Biochemist: An arginine held by acidic residues from both antibody chains stands out in this modelled site on sirohydrochlorin cobaltochelatase from Saccharolobus islandicus.

The target is: MLGVLLVLHGSKIPEWKDVGIKYAEYLSRYFNLVEFGFLEFNKPTLSEALSNLLAKGANKIVVVPLLFATGTHFKRDIPRLLGIDGDEKKIQYMGKEIEIIIADPLGFDEKIGEVLVKRVNETYNKNY

The starting Fv is: VH: QVQLVQSGAEVKKPGASVKVSCKASGYTISDFQMHWVRQAPGQGLEWMGRILVVIDLKKYAPRLQDRVTMTRDTSTSTVYMELSSLRSEDTAVYYCAREELTGILYWGQGTTVTVSS VL: DVVMTQSPLSLPVTLGQPASISCKSSQSVRSSNGDNYLNWFQQRPGQSPRRLIYWASDRTSGVPDRFSGSGSGTDFTLKISRVEAEDVGVYYCMQDLRSPWTFGQGTRLEIK

Predicted structure:
Amino acid sequence: MLGVLLVLHGSKIPEWKDVGIKYAEYLSRYFNLVEFGFLEFNKPTLSEALSNLLAKGANKIVVVPLLFATGTHFKRDIPRLLGIDGDEKKIQYMGKEIEIIIADPLGFDEKIGEVLVKRVNETYNKNY
Amino acid sequence: QVQLVQSGAEVKKPGASVKVSCKASGYTISDFQMHWVRQAPGQGLEWMGRILVVIDLKKYAPRLQDRVTMTRDTSTSTVYMELSSLRSEDTAVYYCAREELTGILYWGQGTTVTVSS
Amino acid sequence: DVVMTQSPLSLPVTLGQPASISCKSSQSVRSSNGDNYLNWFQQRPGQSPRRLIYWASDRTSGVPDRFSGSGSGTDFTLKISRVEAEDVGVYYCMQDLRSPWTFGQGTRLEIK
Repeated sequence: MLGVLLVLHGSKIPEWKDVGIKYAEYLSRYFNLVEFGFLEFNKPTLSEALSNLLAKGANKIVVVPLLFATGTHFKRDIPRLLGIDGDEKKIQYMGKEIEIIIADPLGFDEKIGEVLVKRVNETYNKNY
Repeated sequence: QVQLVQSGAEVKKPGASVKVSCKASGYTISDFQMHWVRQAPGQGLEWMGRILVVIDLKKYAPRLQDRVTMTRDTSTSTVYMELSSLRSEDTAVYYCAREELTGILYWGQGTTVTVSS
Repeated sequence: DVVMTQSPLSLPVTLGQPASISCKSSQSVRSSNGDNYLNWFQQRPGQSPRRLIYWASDRTSGVPDRFSGSGSGTDFTLKISRVEAEDVGVYYCMQDLRSPWTFGQGTRLEIK
């Protein structure tokens, strides 16, 4: 059973959490088991989100960072916060093998580029 | 500031068990792993295993996994390491060590366990 | 298990002179993402270990800049540009890429 773990950076600013929840709700339209977790500042943590997916019967987990960062610390930090080794893809949980795969960050994507173009045009049209 | 305070020294006979405690204080909100590392007299460091405290997710060194148990009490911010079927080779200083995002960073003061017949 | 081999095991150094410690791993400790999971710890006499370097070359906050780490894959080096009296102790490398996490056997640094 596939579980999706959406990774959010977190913030001391409360409004950031609401944006993250909307993306988790969006993913729930396509996938049955979706949880989200924060790297810092907010609950649930990544490990709590993982525990929830496992409790719901997930045995294949895709970890999806909602991050543009091509920075290296997210690749190092996510495994540690999940309690697994850096290249570990399989763990044992209650006698079952669980697969965990960490997706790449968003990086460049034409769909994201389309949103940027939209923002430019809207702002220009309102002001010029 | 993060502090890790361990229980006092122990003397045990072969075949007994020992349970060492590690109490954490002065930390920021985060879900970090606690490790146990031991050091035999005049020897190097040996990783024994880790526990992700909030959700009780554990991994033990294969050489020790039949004899080591790590537990936690979140109400007291305390982690325990129990080693059973003690042998003279288990005589060591036992450290708890807390992981941050960059790896193991904070260490307890160590607990001397002596196993003698 | 990943075996970590340090050299030298004993390192007498004159105060103010440089020191260099080698650490070699039996398998690469460079992750698929290109990060080197290699740490250096210092243990002063009678004390708990203290982390100096993580990710092969990043200095832990509060560690003097005379300490530096370098290397990749299987070959790593810790350098002290000018040894001070407080640097006496045992130095360990450690890999944290693959369980069980493993330490080198240690390098004892002493003042001549």

Structural biologist: That is target R80, paired with HC E99 and LC D96. HC and LC mark the binder's heavy and light chains, each numbered sequentially; residues without a chain label are the target's. All structures and binding effects here are computed, not measured.

Biochemist: Would LC N33D/D35Q hurt binding? LC N33 rests against K75, and LC D35 forms a salt bridge with R76.

Structural biologist: Yes, it's predicted to hurt, so the starting design stays. No reliable pose emerges. Losing the charge beside R76 is a plausible cause, but the replacements aren't separated.

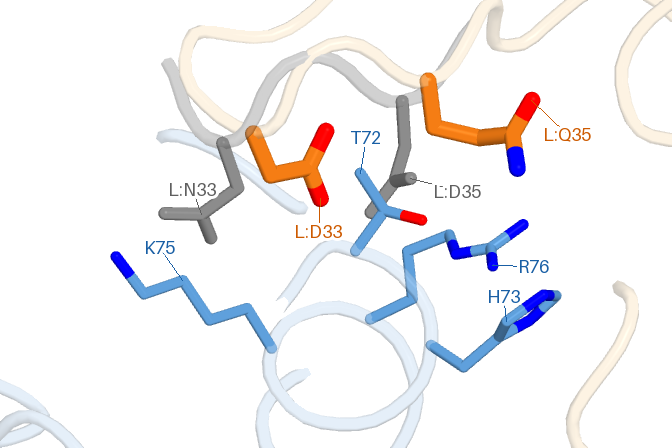
LC N33D/D35Q near target K75 and R76, with old side chains gray, new ones orange and target residues blue. Throughout, dashed lines are the polar contacts of just the one model drawn; the description keeps to bonds found in a majority of the models.

Biochemist: Does HC L57M with LC N33S/Y37F improve binding? HC L57 grazes L82 and G83, LC N33 meets K75, and LC Y37 lies against G86.

Structural biologist: Yes, predicted binding goes up, making this the current lead. HC M57 packs against G83 and Y93, LC S33 keeps K75, and LC F37 contacts R76. Flexible methionine may reach surface that leucine cannot, though any of the three could contribute.

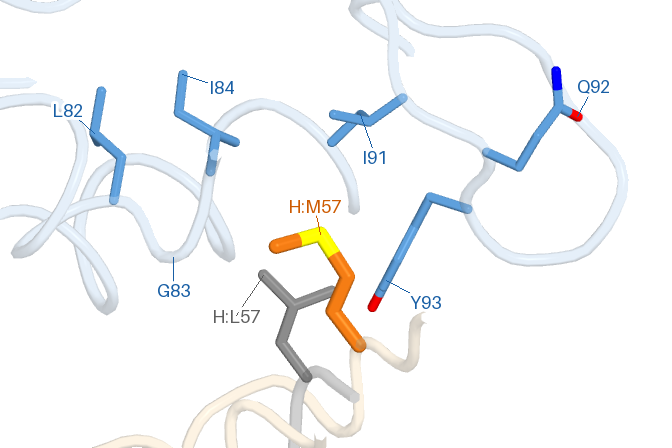
HC L57M near target L82, G83 and Y93.

Biochemist: Better or worse after LC S31H/L97Y? LC S31 only brushes D87, while LC L97 sits against G86.

Structural biologist: Better, by the prediction, and it becomes the current lead. Both new residues pack against G86 and D87, hydrogen-bonding to the G86 backbone and to D87. Polar rings seem to suit this loop, where glycine leaves the backbone accessible, outweighing contacts lost elsewhere.

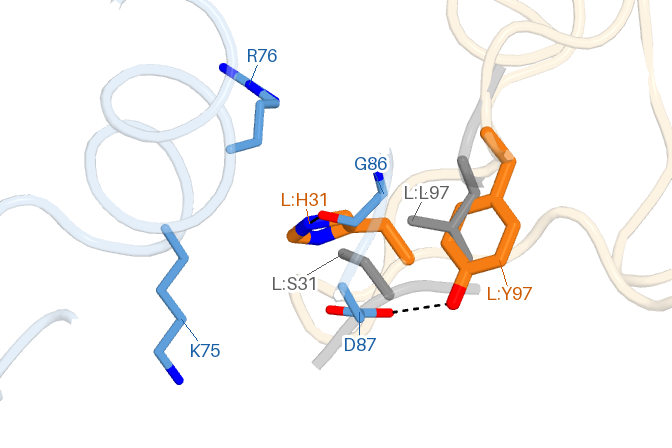
LC S31H/L97Y beside target G86 and D87.

Biochemist: Tell me what LC S32Y/S33I/W55Q does to affinity. LC S32 hydrogen-bonds to D87, LC S33 skims T72, K75 and R76, and LC W55 leans on R76.

Structural biologist: It lowers predicted affinity sharply, so the current lead stands. Without a trustworthy pose, I can only suggest that bulkier residues disturb the D87 bonds while R76 loses an aromatic partner.

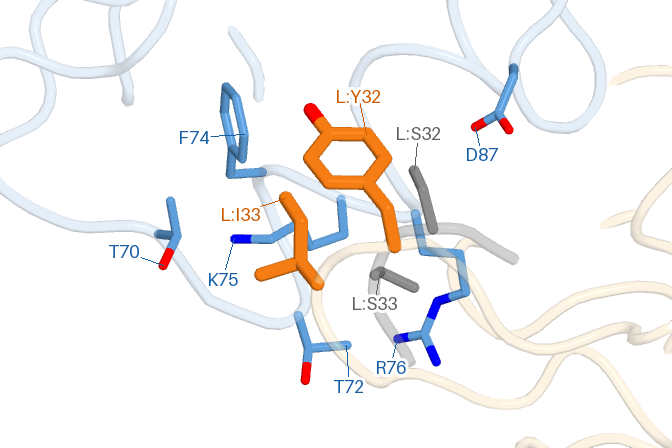
LC S32Y/S33I near target T72, K75, R76 and D87.

Biochemist: Would HC D31L/Q33A with LC H31D hurt? HC D31 hydrogen-bonds to T45 and S47, HC Q33 hardly reaches R80 and G83, and LC H31 bonds to G86 and D87.

Structural biologist: Yes, it's predicted to hurt badly, and the design is dropped. Its placement is uncertain, but an aspartate beside D87 could be repelled, and leucine cannot make the side-chain bonds to T45 and S47.

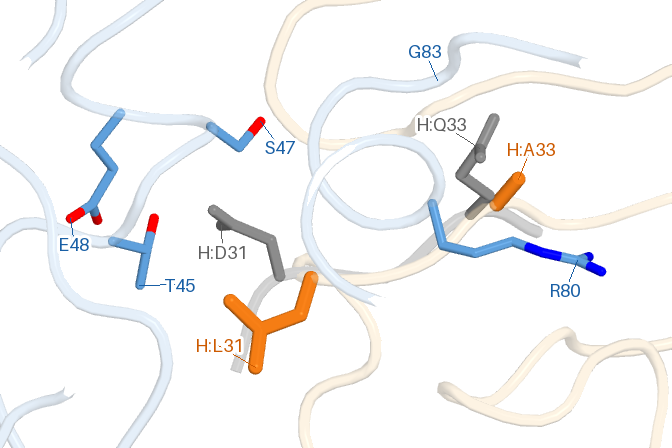
HC D31L/Q33A near target T45, S47, R80 and G83.

Biochemist: Does HC D31L/Q33A alone, changing those same heavy-chain contacts, improve on the current lead?

Structural biologist: No, expected binding stays about the same, and it isn't kept. HC L31 still packs against T45, while HC A33 has no stable contact. Those hydrogen bonds look dispensable, which points to LC H31D as the previous design's problem, at least in this combination.

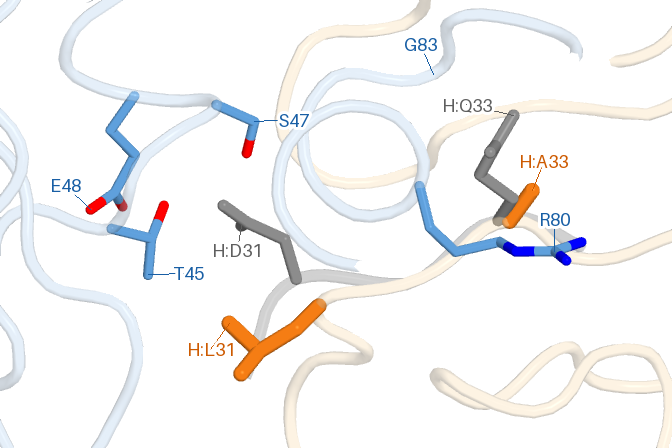
HC D31L/Q33A with target T45, S47, E48, R80 and G83.

Biochemist: Better or worse with HC I29H and LC H31W/S32R? HC I29 lightly touches F41, K43 and T45; LC H31 and LC S32 both bond to D87.

Structural biologist: Far worse in the prediction, so the current lead holds. There is no dependable pose. Arginine might seem a match for D87, but two large side chains may not fit where the smaller ones bonded. HC I29H could also contribute.

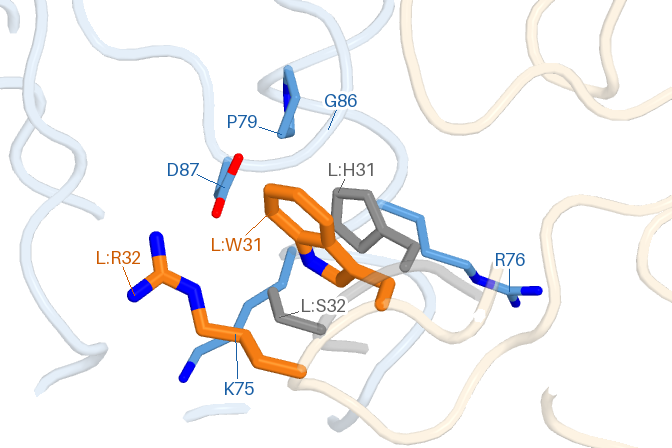
LC H31W/S32R near target R76, G86 and D87.

Biochemist: What does HC L52N/D56G do to affinity? HC L52 makes glancing contact with S47 and L81 through G83; HC D56 has no consistent partner.

Structural biologist: It raises modelled affinity slightly, and both replacements carry forward. HC N52 hydrogen-bonds to S47, HC G56 stays off the target, and HC D31 gains contacts with L81 and the S47 backbone. An amide probably suits that serine better than leucine does, though glycine may also relax the binder's loop.

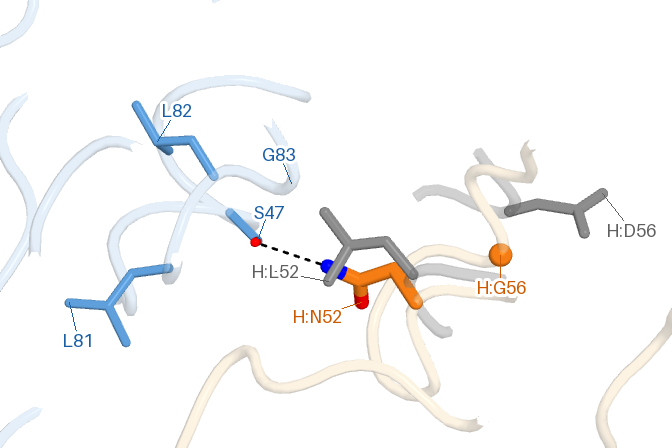
HC L52N/D56G with target S47, L81, L82 and G83.

Biochemist: Would HC R50Y with LC W55N hurt? HC R50 bonds to the G83 backbone and salt-bridges D85, and LC W55 covers R76.

Structural biologist: No real effect is predicted, and the current lead stays. Both new residues scarcely reach the target. Gains elsewhere may compensate, including a hydrogen bond from HC Q33 to the R80 backbone.

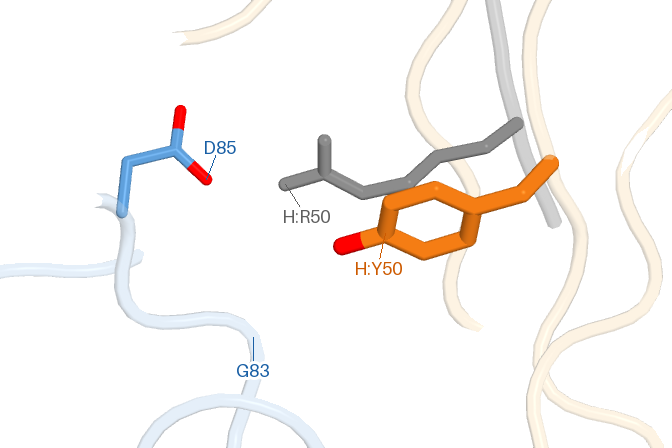
HC R50Y beside target G83 and D85.

Biochemist: Does LC H31Y/W101H improve binding? LC H31 touches R76 and bonds to G86 and D87; LC W101 hydrogen-bonds to D85.

Structural biologist: No, it's predicted to bind much worse and is set aside. LC H101 retains a bond to D85. LC Y31 keeps R76 and G86 but loses D87. That loss is my suspect, although heavy-chain contacts also shift and neither replacement is isolated.

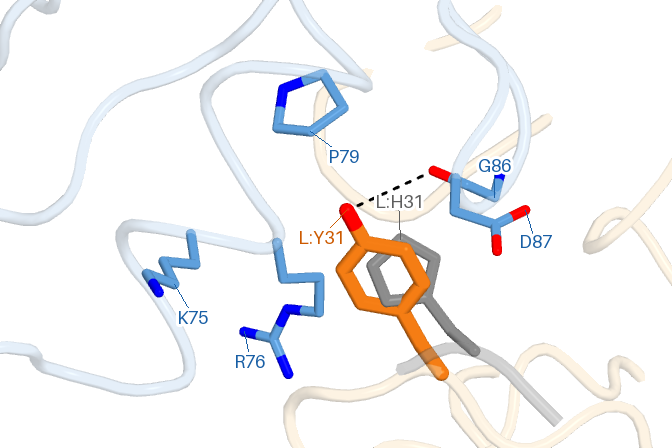
LC H31Y near target R76, G86 and D87.

Biochemist: Better or worse after HC V54T with LC S33N? HC V54 packs against E48, and LC S33 just grazes T72 and R76.

Structural biologist: Worse, as computed, so neither is kept. HC T54 still meets E48, and LC N33 picks up K75. Those local contacts don't explain the drop; heavy-chain packing lost at L81 and S51 might.

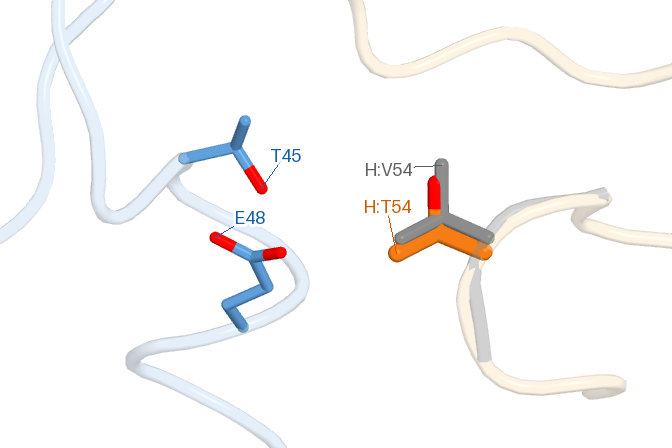
HC V54T beside target T45 and E48.

Biochemist: Tell me what HC S30T/F32Y does to affinity. HC S30 has no lasting contact, and HC F32 rests on L81.

Structural biologist: It leaves predicted affinity about unchanged, and the current lead remains. HC T30 reaches E40, while HC Y32 lets go of L81. Gains around E40 to N42 may offset the lost packing.

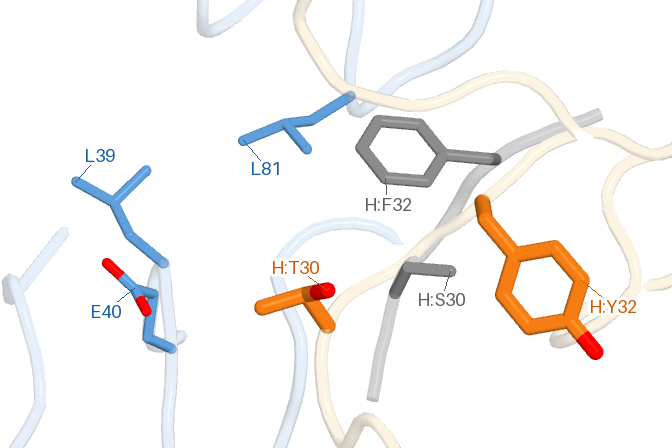
HC S30T/F32Y with target L39, E40 and L81.

Biochemist: Would HC F32Y with LC T60D/R98K hurt? HC F32 contacts L81, LC T60 has no regular partner, and LC R98 brushes D85 and E88.

Structural biologist: No, it's actually predicted to help slightly, and it becomes the current lead. HC Y32 and LC D60 hold no steady contact, and LC K98 only skims D85, so the contacts leave this gain unexplained.

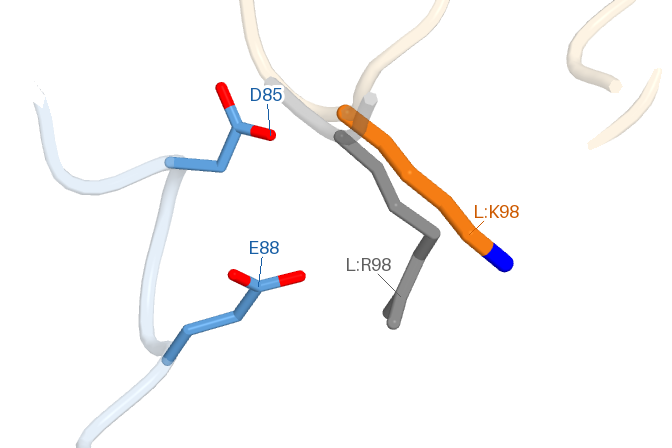
LC R98K near target D85 and E88.

Biochemist: Does LC H31Y/Y97L improve binding? Both existing residues pack against and hydrogen-bond to G86 and D87.

Structural biologist: No, predicted binding is far worse, with no credible pose, and the design is dropped. Both replacements probably loosen the hold on D87. Earlier leads tolerate LC L97, while both designs containing LC Y31 fare badly, which casts suspicion on that tyrosine without proving it responsible.

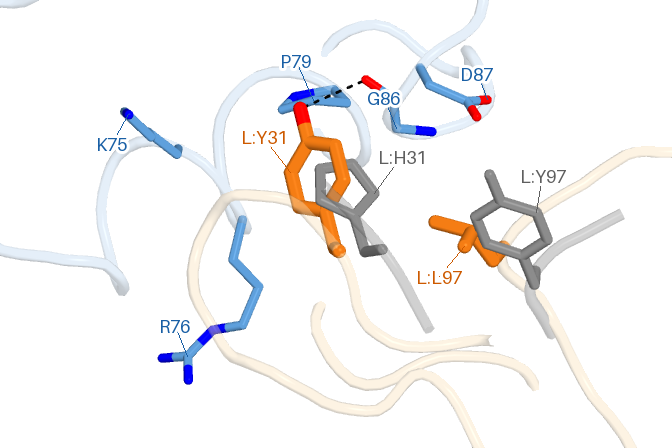
LC H31Y/Y97L near target R76, G86 and D87.

Biochemist: Which design comes out best overall?

Structural biologist: The one carrying HC F32Y/L52N/D56G/L57M and LC S31H/N33S/Y37F/T60D/L97Y/R98K. It is predicted to bind far better than the start, with moderate confidence in the interface.

Its sequence is: VH: QVQLVQSGAEVKKPGASVKVSCKASGYTISDYQMHWVRQAPGQGLEWMGRINVVIGMKKYAPRLQDRVTMTRDTSTSTVYMELSSLRSEDTAVYYCAREELTGILYWGQGTTVTVSS VL: DVVMTQSPLSLPVTLGQPASISCKSSQSVRHSSGDNFLNWFQQRPGQSPRRLIYWASDRDSGVPDRFSGSGSGTDFTLKISRVEAEDVGVYYCMQDYKSPWTFGQGTRLEIK

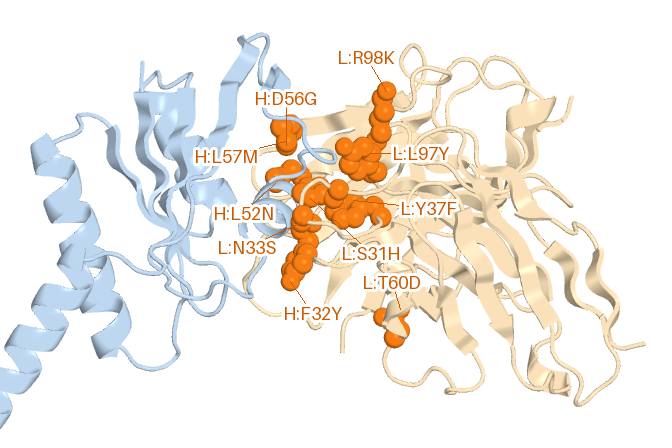
The whole final complex, with the target pale blue, the binder pale orange and side chains that differ from the start as orange spheres.

Biochemist: So what does this target want from a binder?

Structural biologist: The predictions chiefly favor well-fitted hydrogen-bonding partners for G86 and D87: histidine at LC 31, serine at LC 32 and tyrosine at LC 97. The favored designs also meet the target's arginines with acids, LC D35 for R76 and HC E99 and LC D96 for R80, though the latter pair is never varied. On the heavy chain, they favor flexible, hydrophobic HC M57 against I91 and Y93 and, more tentatively, small, polar HC N52 beside S47. Each arrives with other replacements, so individual credit is uncertain.

D85 pairs with HC R50 and HC K59, yet designs lacking the HC R50 salt bridge or the HC D31 hydrogen bonds can break even. The predictions argue most strongly against combinations that put an acid or a larger ring at LC 31, or a bulky side chain at LC 32.